# Design review: a minibinder against a Lichenibacterium DUF4065 domain-containing protein

Target sequence: MSERGTLSFRIELPGGQARLRELVLHVCTRCGDAERFGKVKLNKILWRADFKAFAERRLPVTGRTYQKLAAGPAPLEMPLVLAELEAEGSIAFSRREMADGYIELRPIAKAAPSLRAFSPDDIDYVEEAIRFYWSMSATQASDLSHGVAWRSRKFLDPIPYEAAFLSDVRMAAEERLRFGAMAAAKGWTTL

Starting binder, 87 residues: MSEEEWKKLDKLVDSLPLSDEQKEKLKEILRDIIEFLEELQGGGDLPVNIRIDVESPDPNPTIKLIFEYPDPKKKGLRFFDFKVRLK

Modelled complex:
């Protein structure tokens, strides 16, 4: 059992869910020429933008709730937003079978995003995330999203924004030796 | 850690399926580890996130401890985990 202080699973920002909708259009537009892009990478791009922004400035870009899924964290509302955008003709999906049998479902923007609700700083985080994942496969992007923040949650659970401070960086070897010496001196039975 | 944070940690330990003696031993272990992590940072209070999982609540339980503490070299956290067996 673990306990932290008050955790932030959703942070309300001007525009609400429209922020997610418009960033989906923005990312899909920006990634139109990407060799590899689909729903998995879309989710990972937004995951990185939101959690990096929260880690650095205490304020995410979309503020949506992220859920632990098999392919990594994803906004809870993403399926609804994508369905709404498709129904209104603002996106279309292109399907491509990849060499490993993976089916890429690429959302293609058919409408321009409205970025009025976003600061330039907000967009910088999204652009950095696009650059970060640009040449990665969906599998590579998914693997990177299975860090401590994801592993620390049960399947389908929400992931708090405070998890942005978790790291897979482990204690240094020299420090571990000092810990071991303390544990031995204290007589702890460690496993 | 502040006195308020220690009180929250004490309440967490008290809620675990452990004997009173095991709870007191675990609190001693946690204090020692937190002090060790604070010394790695050059002393002072540091924000340490702690997770405690009781994996074997038999007479000799195994406790998994996970600590997240500030990286001394850059913004962000390092993590440290291990298991300890209580008598």

The site lies mainly along the target's C-terminal stretch. Binder strand 3 makes backbone hydrogen bonds with target V169 and M171 at one end and T189 and L191 at the other. Binder helix 2 rests against target F179, M182 and W188, while strands 1 and 2 reach toward target S152 and L166.

All structures and outcomes here are computed predictions, with no binding measurements behind them. Each mutant is made from the incumbent, the best design up to that point, and compared with it.

## Strand 1 and the helices

The first mutant is N49->H, at a strand 1 position with no stable target contact. Predicted binding is about unchanged, and the starting design stays. The histidine reaches target L7 and hydrogen-bonds to R153, but these additions bring no evident benefit.

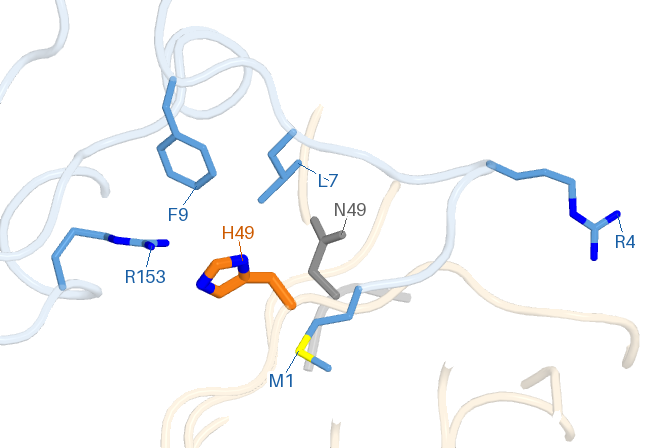
Binder N49->H, with the old side chain gray, the new one orange, and target residues including L7, F9 and R153 blue. Only one of the repeated predictions is pictured each time, with dashes for its possible hydrogen bonds; only those that persist from model to model count as bonds in the text.

In K8->M/I29->L, the helix 1 lysine has no lasting partner on the target, whereas the helix 2 isoleucine lies against target W188. The pair is expected to hurt. No reliable bound arrangement emerges; the fit against W188 may depend on isoleucine's shape, though neither mutation is tested alone.

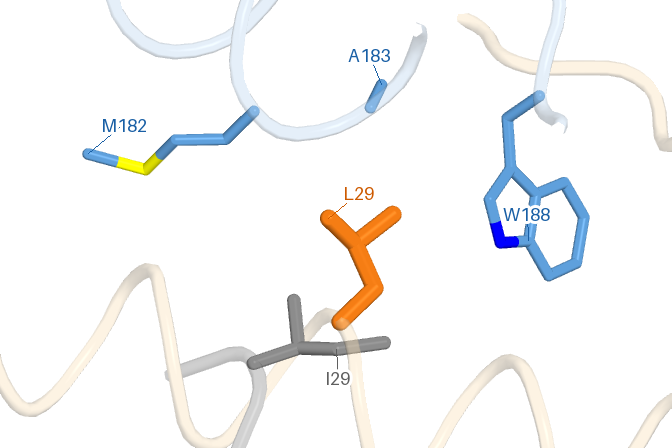
Binder I29->L beside target M182, A183 and W188.

S15->T/D53->V changes a helix 1 and a strand 1 residue, neither in steady contact with the target. The predicted effect is neutral. Both replacements also stay off the interface, which probably explains the result.

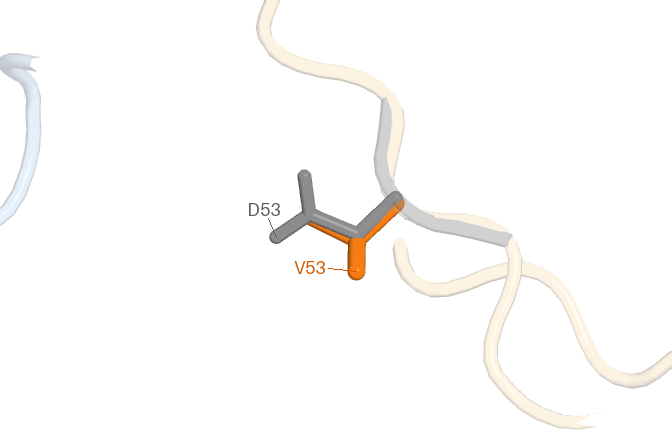
Binder D53->V, with no target residue near enough to draw.

## Strand 3 and the helical face

L12->G/R78->M replaces a helix 1 leucine outside the interface and a strand 3 arginine that touches target V169 and forms a salt bridge with E175. It is expected neither to help nor to hurt. The binder shifts, and methionine keeps the V169 contact, suggesting that the salt bridge is dispensable.

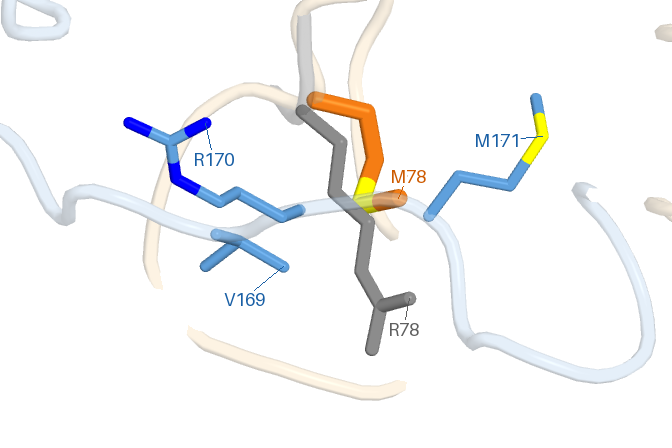
Binder R78->M near target V169, R170 and M171.

Next is L37->D/D81->R. The helix 2 leucine only grazes target M171, and the strand 3 aspartate pairs with target R170. This mutant is predicted to bind more weakly, and its placement is uncertain. Arginine may be repelled by the target's arginines, or a charge at position 37 may disturb the binder's own packing.

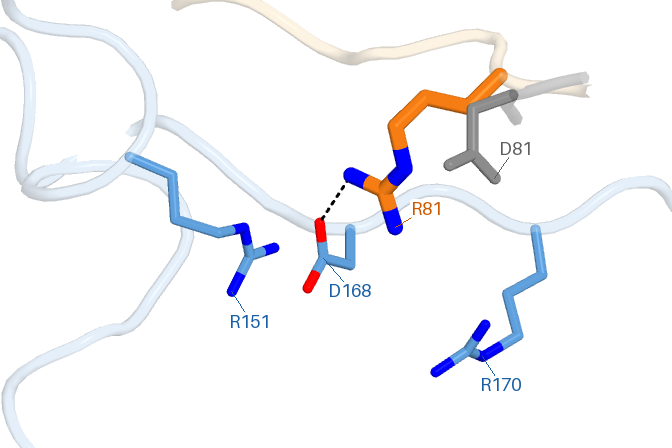
Binder D81->R with target R151, D168 and R170.

F80->I/V84->F alters two strand 3 residues: the phenylalanine sits against target M171 and F179, and the valine brushes target W188, T189 and T190. Together the mutations are expected to hurt, and they yield no dependable complex. Lost aromatic packing at 80 or crowding at 84 could be responsible.

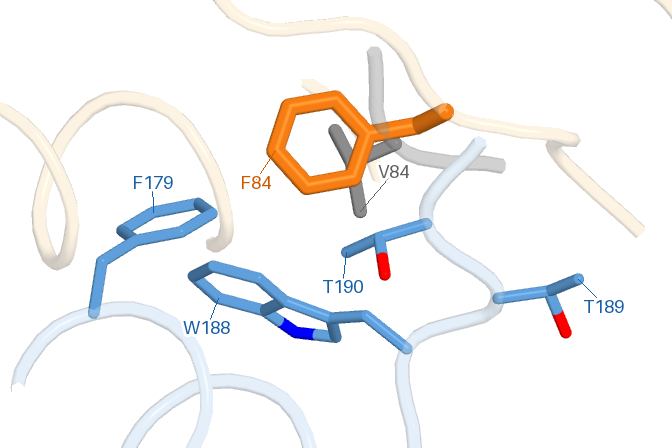
Binder V84->F near target F179, W188, T189 and T190.

F36->Y adds a hydroxyl to the helix 2 ring nestled among target M171, R178, F179 and M182. The binder is predicted to bind more weakly and has no well-defined docking position. This largely nonpolar patch probably accommodates the extra polar group poorly.

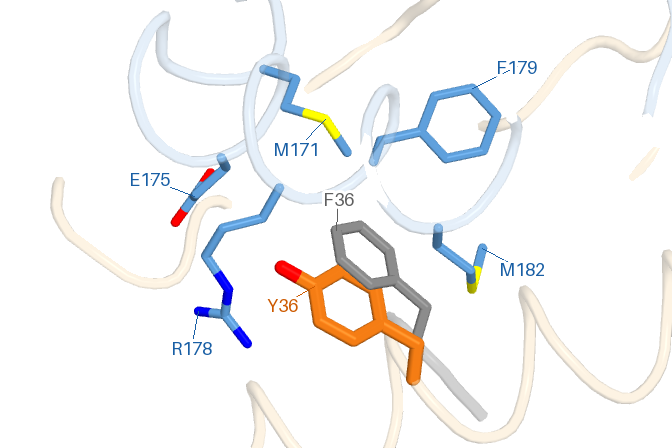
Binder F36->Y among target M171, E175, R178, F179 and M182.

L77->Y/F79->H changes the start of strand 3. Binder L77 hydrogen-bonds through its backbone to target S167, while binder F79 contacts target V148 and R170 and pairs its backbone with V169 and M171. Predicted binding holds about level. Tyrosine leans on target L166, and histidine loses the side-chain packing but preserves the backbone pairing, which may be enough in this arrangement.

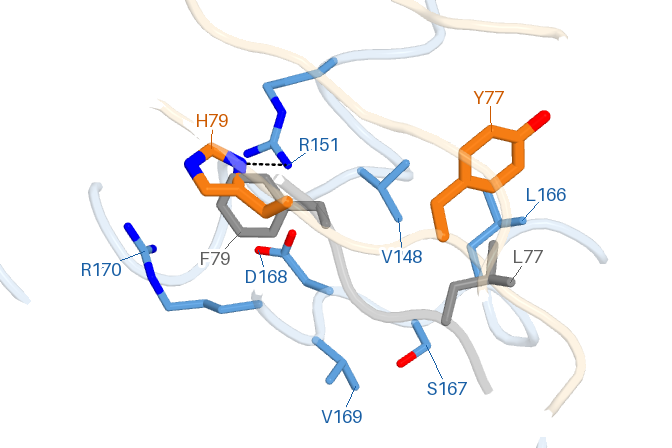
Binder L77->Y/F79->H with target V148, R151 and L166 through R170.

L12->Q puts a polar side chain at the helix 1 position that has no steady target contact. No real change in binding is predicted. Glutamine finds no partner either, and the starting design remains the incumbent.

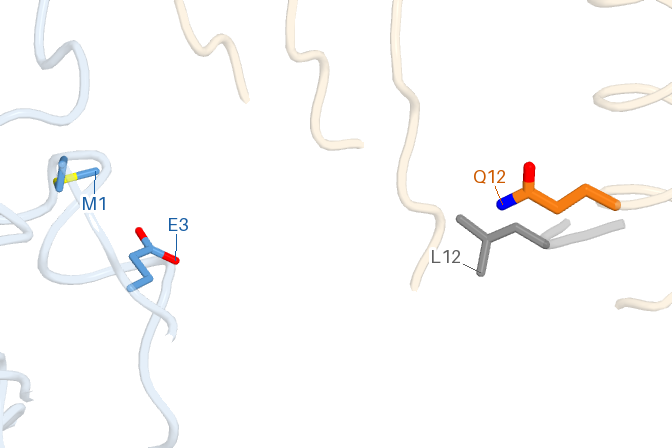
Binder L12->Q near target M1 and E3.

## The sheet face and helix 2

In R51->F/G76->E, the strand 1 arginine hydrogen-bonds to the backbone of target S152, and the strand 3 glycine skims target F165. The mutant is predicted to bind more tightly and becomes the incumbent. Phenylalanine meets target L7 and E162, and glutamate meets V169. The binder repositions, bringing its L9 and L12 against target R4 and giving up the salt bridge to target E175. The added packing may account for the gain, but neither mutation can be credited separately.

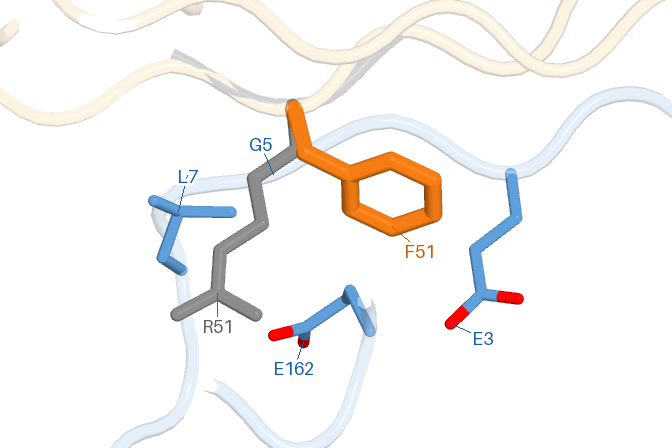
Binder R51->F with target E3, G5, L7 and E162.

F36->M/D53->N is built on this new incumbent, where binder F36 contacts target R178, F179 and M182, and binder D53 now touches target L7 and F9. It is expected to hurt severely, with no trustworthy bound structure. Taken with the tyrosine result, this suggests that the patch prefers phenylalanine's flat, nonpolar ring, although the asparagine could contribute.

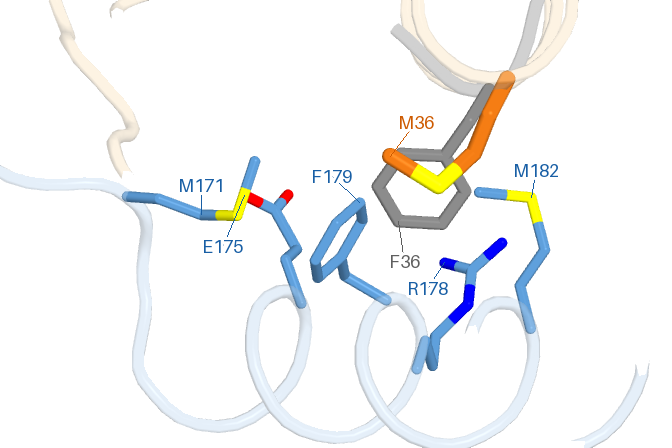
Binder F36->M beside target R178, F179 and M182.

D32->Y/F79->L affects both helix 2 and strand 3. The aspartate lies against target W188 and forms a salt bridge with K186; the phenylalanine now contacts target F165, L166 and V169 while keeping its backbone pairing. This mutant is predicted to bind far more weakly and cannot be placed with confidence. Losing the charge pair, the ring or both is a plausible cause.

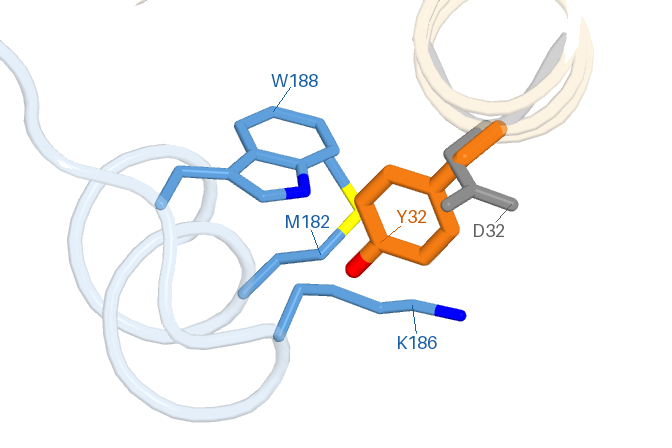
Binder D32->Y near target M182, K186 and W188.

L77->K replaces a strand 3 leucine that, in the incumbent, makes only glancing contact with target V169. The mutation is expected to help and is carried forward. The lysine's backbone hydrogen-bonds to target S167. Elsewhere, binder E5 gains a salt bridge with target R4, and binder D81 loses its bridge with target R170. A flexible, polar residue may let this end of the strand settle better, though a backbone bond does not by itself explain a preference for lysine.

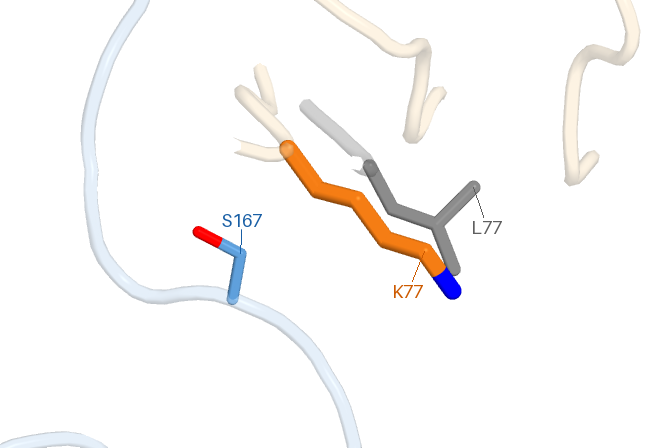
Binder L77->K beside target S167.

V54->K/F79->Y changes a strand 1 valine with no stable target contact and the ring that now touches target S152, D168, V169 and R170. The result is predicted to bind more weakly. Tyrosine retains the backbone pairing and adds a hydrogen bond to target R170, while lysine stays off the target, so the contacts do not readily explain the loss. Burying a hydroxyl may be costly, or the binder's sheet may miss the valine.

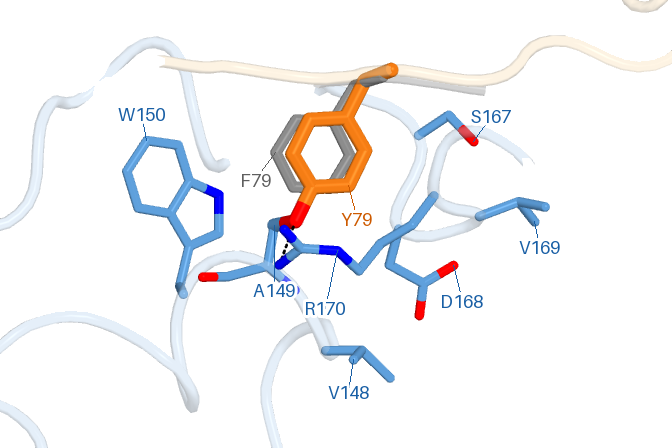
Binder F79->Y with target V148 through W150 and S167 through R170.

In F51->K/N60->D, the phenylalanine has been covering target G5, L7, E162, F165 and L166, and the loop asparagine has no steady partner on the target. The mutant is predicted to bind far more tightly and takes over as incumbent.

Lysine rests on target S152, and aspartate remains outside the interface. The binder moves again: helix 1 gives up contacts with target R4 and G5, binder K64 hydrogen-bonds to the backbone of target R151, and binder I66 meets target V148. This seating appears to outweigh the proximity of binder K64 to the like-charged target K68. Position 51 may influence how the sheet docks, but its effect is not isolated, and positive charge alone is no explanation, since the starting arginine also had it.

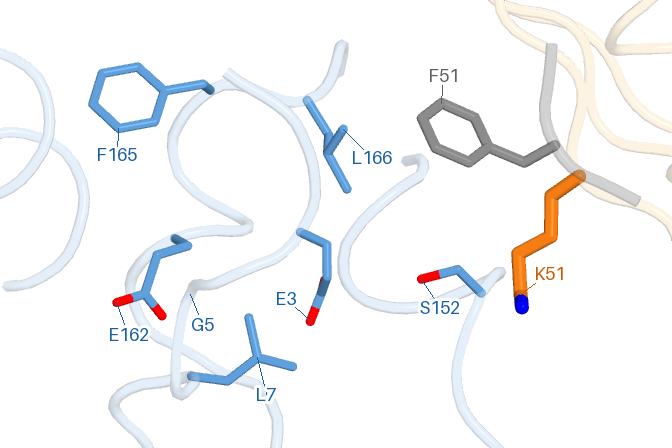
Binder F51->K with target L7, S152, E162, F165 and L166.

## The strand 3 contacts and the salt bridges

F79->E replaces a ring now surrounded by target G147, V148, R151 and S167 through R170, with its backbone still paired to V169 and M171. This single mutation is expected to hurt greatly, and no reliable complex is obtained. Glutamate probably cannot replace the ring's packing, and it would bring negative charge near target D168. The histidine tolerated earlier is at least aromatic and mostly uncharged.

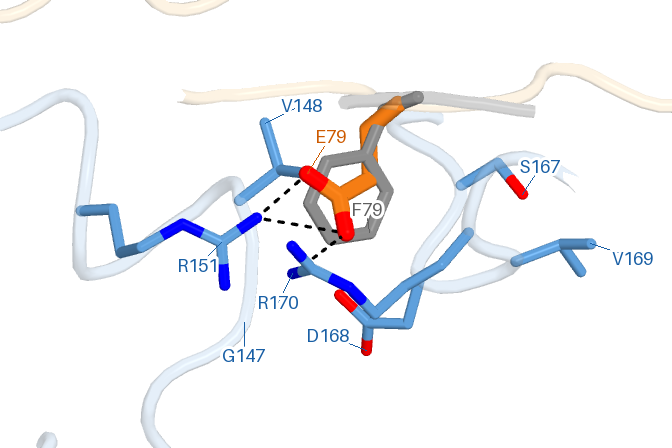
Binder F79->E among target G147, V148, R151 and S167 through R170.

D32->Q/D81->E alters two salt-bridging residues. Binder D32 pairs with target K186 beside W188; binder D81 now pairs with target R151 and hydrogen-bonds through its backbone to R176. The mutant is predicted to bind much more weakly. Glutamine still touches K186 and W188 but lacks the charge, and glutamate retains only a faint contact with R176. Binder K64 loses its bond to target R151, and binder I66 leaves target V148. The two bridges may hold the binder in register, though their separate contributions are unknown.

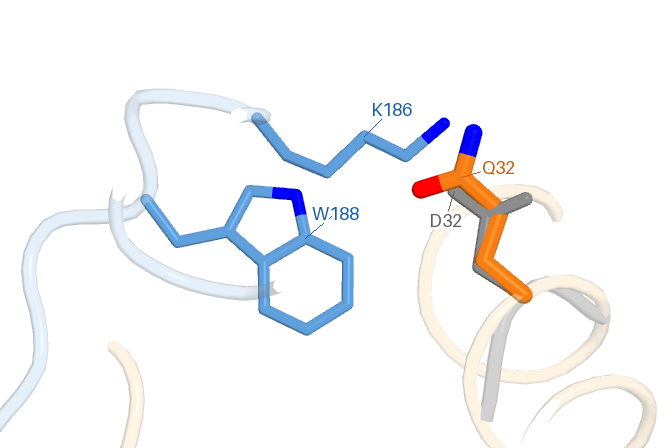
Binder D32->Q beside target K186 and W188.

## The whole interface

The best design carries R51->K/N60->D/G76->E/L77->K and is predicted to bind far more tightly than the starting binder.

Final sequence: MSEEEWKKLDKLVDSLPLSDEQKEKLKEILRDIIEFLEELQGGGDLPVNIKIDVESPDPDPTIKLIFEYPDPKKKEKRFFDFKVRLK

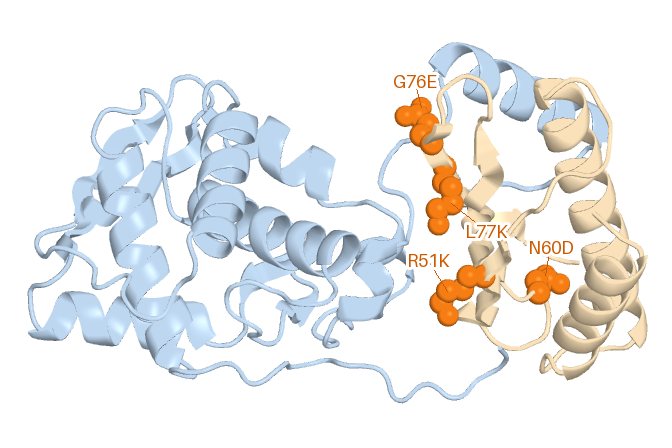
The final complex, with the target pale blue, the binder pale orange and side chains that differ from the start as orange spheres.

The predictions favor a binder that pairs a strand with the target's C-terminal stretch and covers the adjoining nonpolar surface. Binder F79, K83 and R85 supply the backbone pairing. Binder I29, I33, F36, F80 and F82 provide hydrophobic side chains for target M171, F179, M182 and W188. Single mutations most directly support phenylalanine at binder positions 36 and 79, and lysine over leucine at 77.

Evidence from double mutants favors aspartate at binder positions 32 and 81, facing target K186 and R151. It also favors the seating seen with binder K51 and D60, in which strand 2 lies against target V148, R151 and S152. Binder positions 12, 15, 49 and 78 appear tolerant, at least in the starting design.

The predictions argue against a hydroxyl on the ring at binder position 36 and an acidic side chain at 79. Less directly, they discourage replacing the interface phenylalanines with aliphatic residues or disturbing the two salt-bridging aspartates. Contacts with the target's N-terminus appear expendable, since the best design does without them.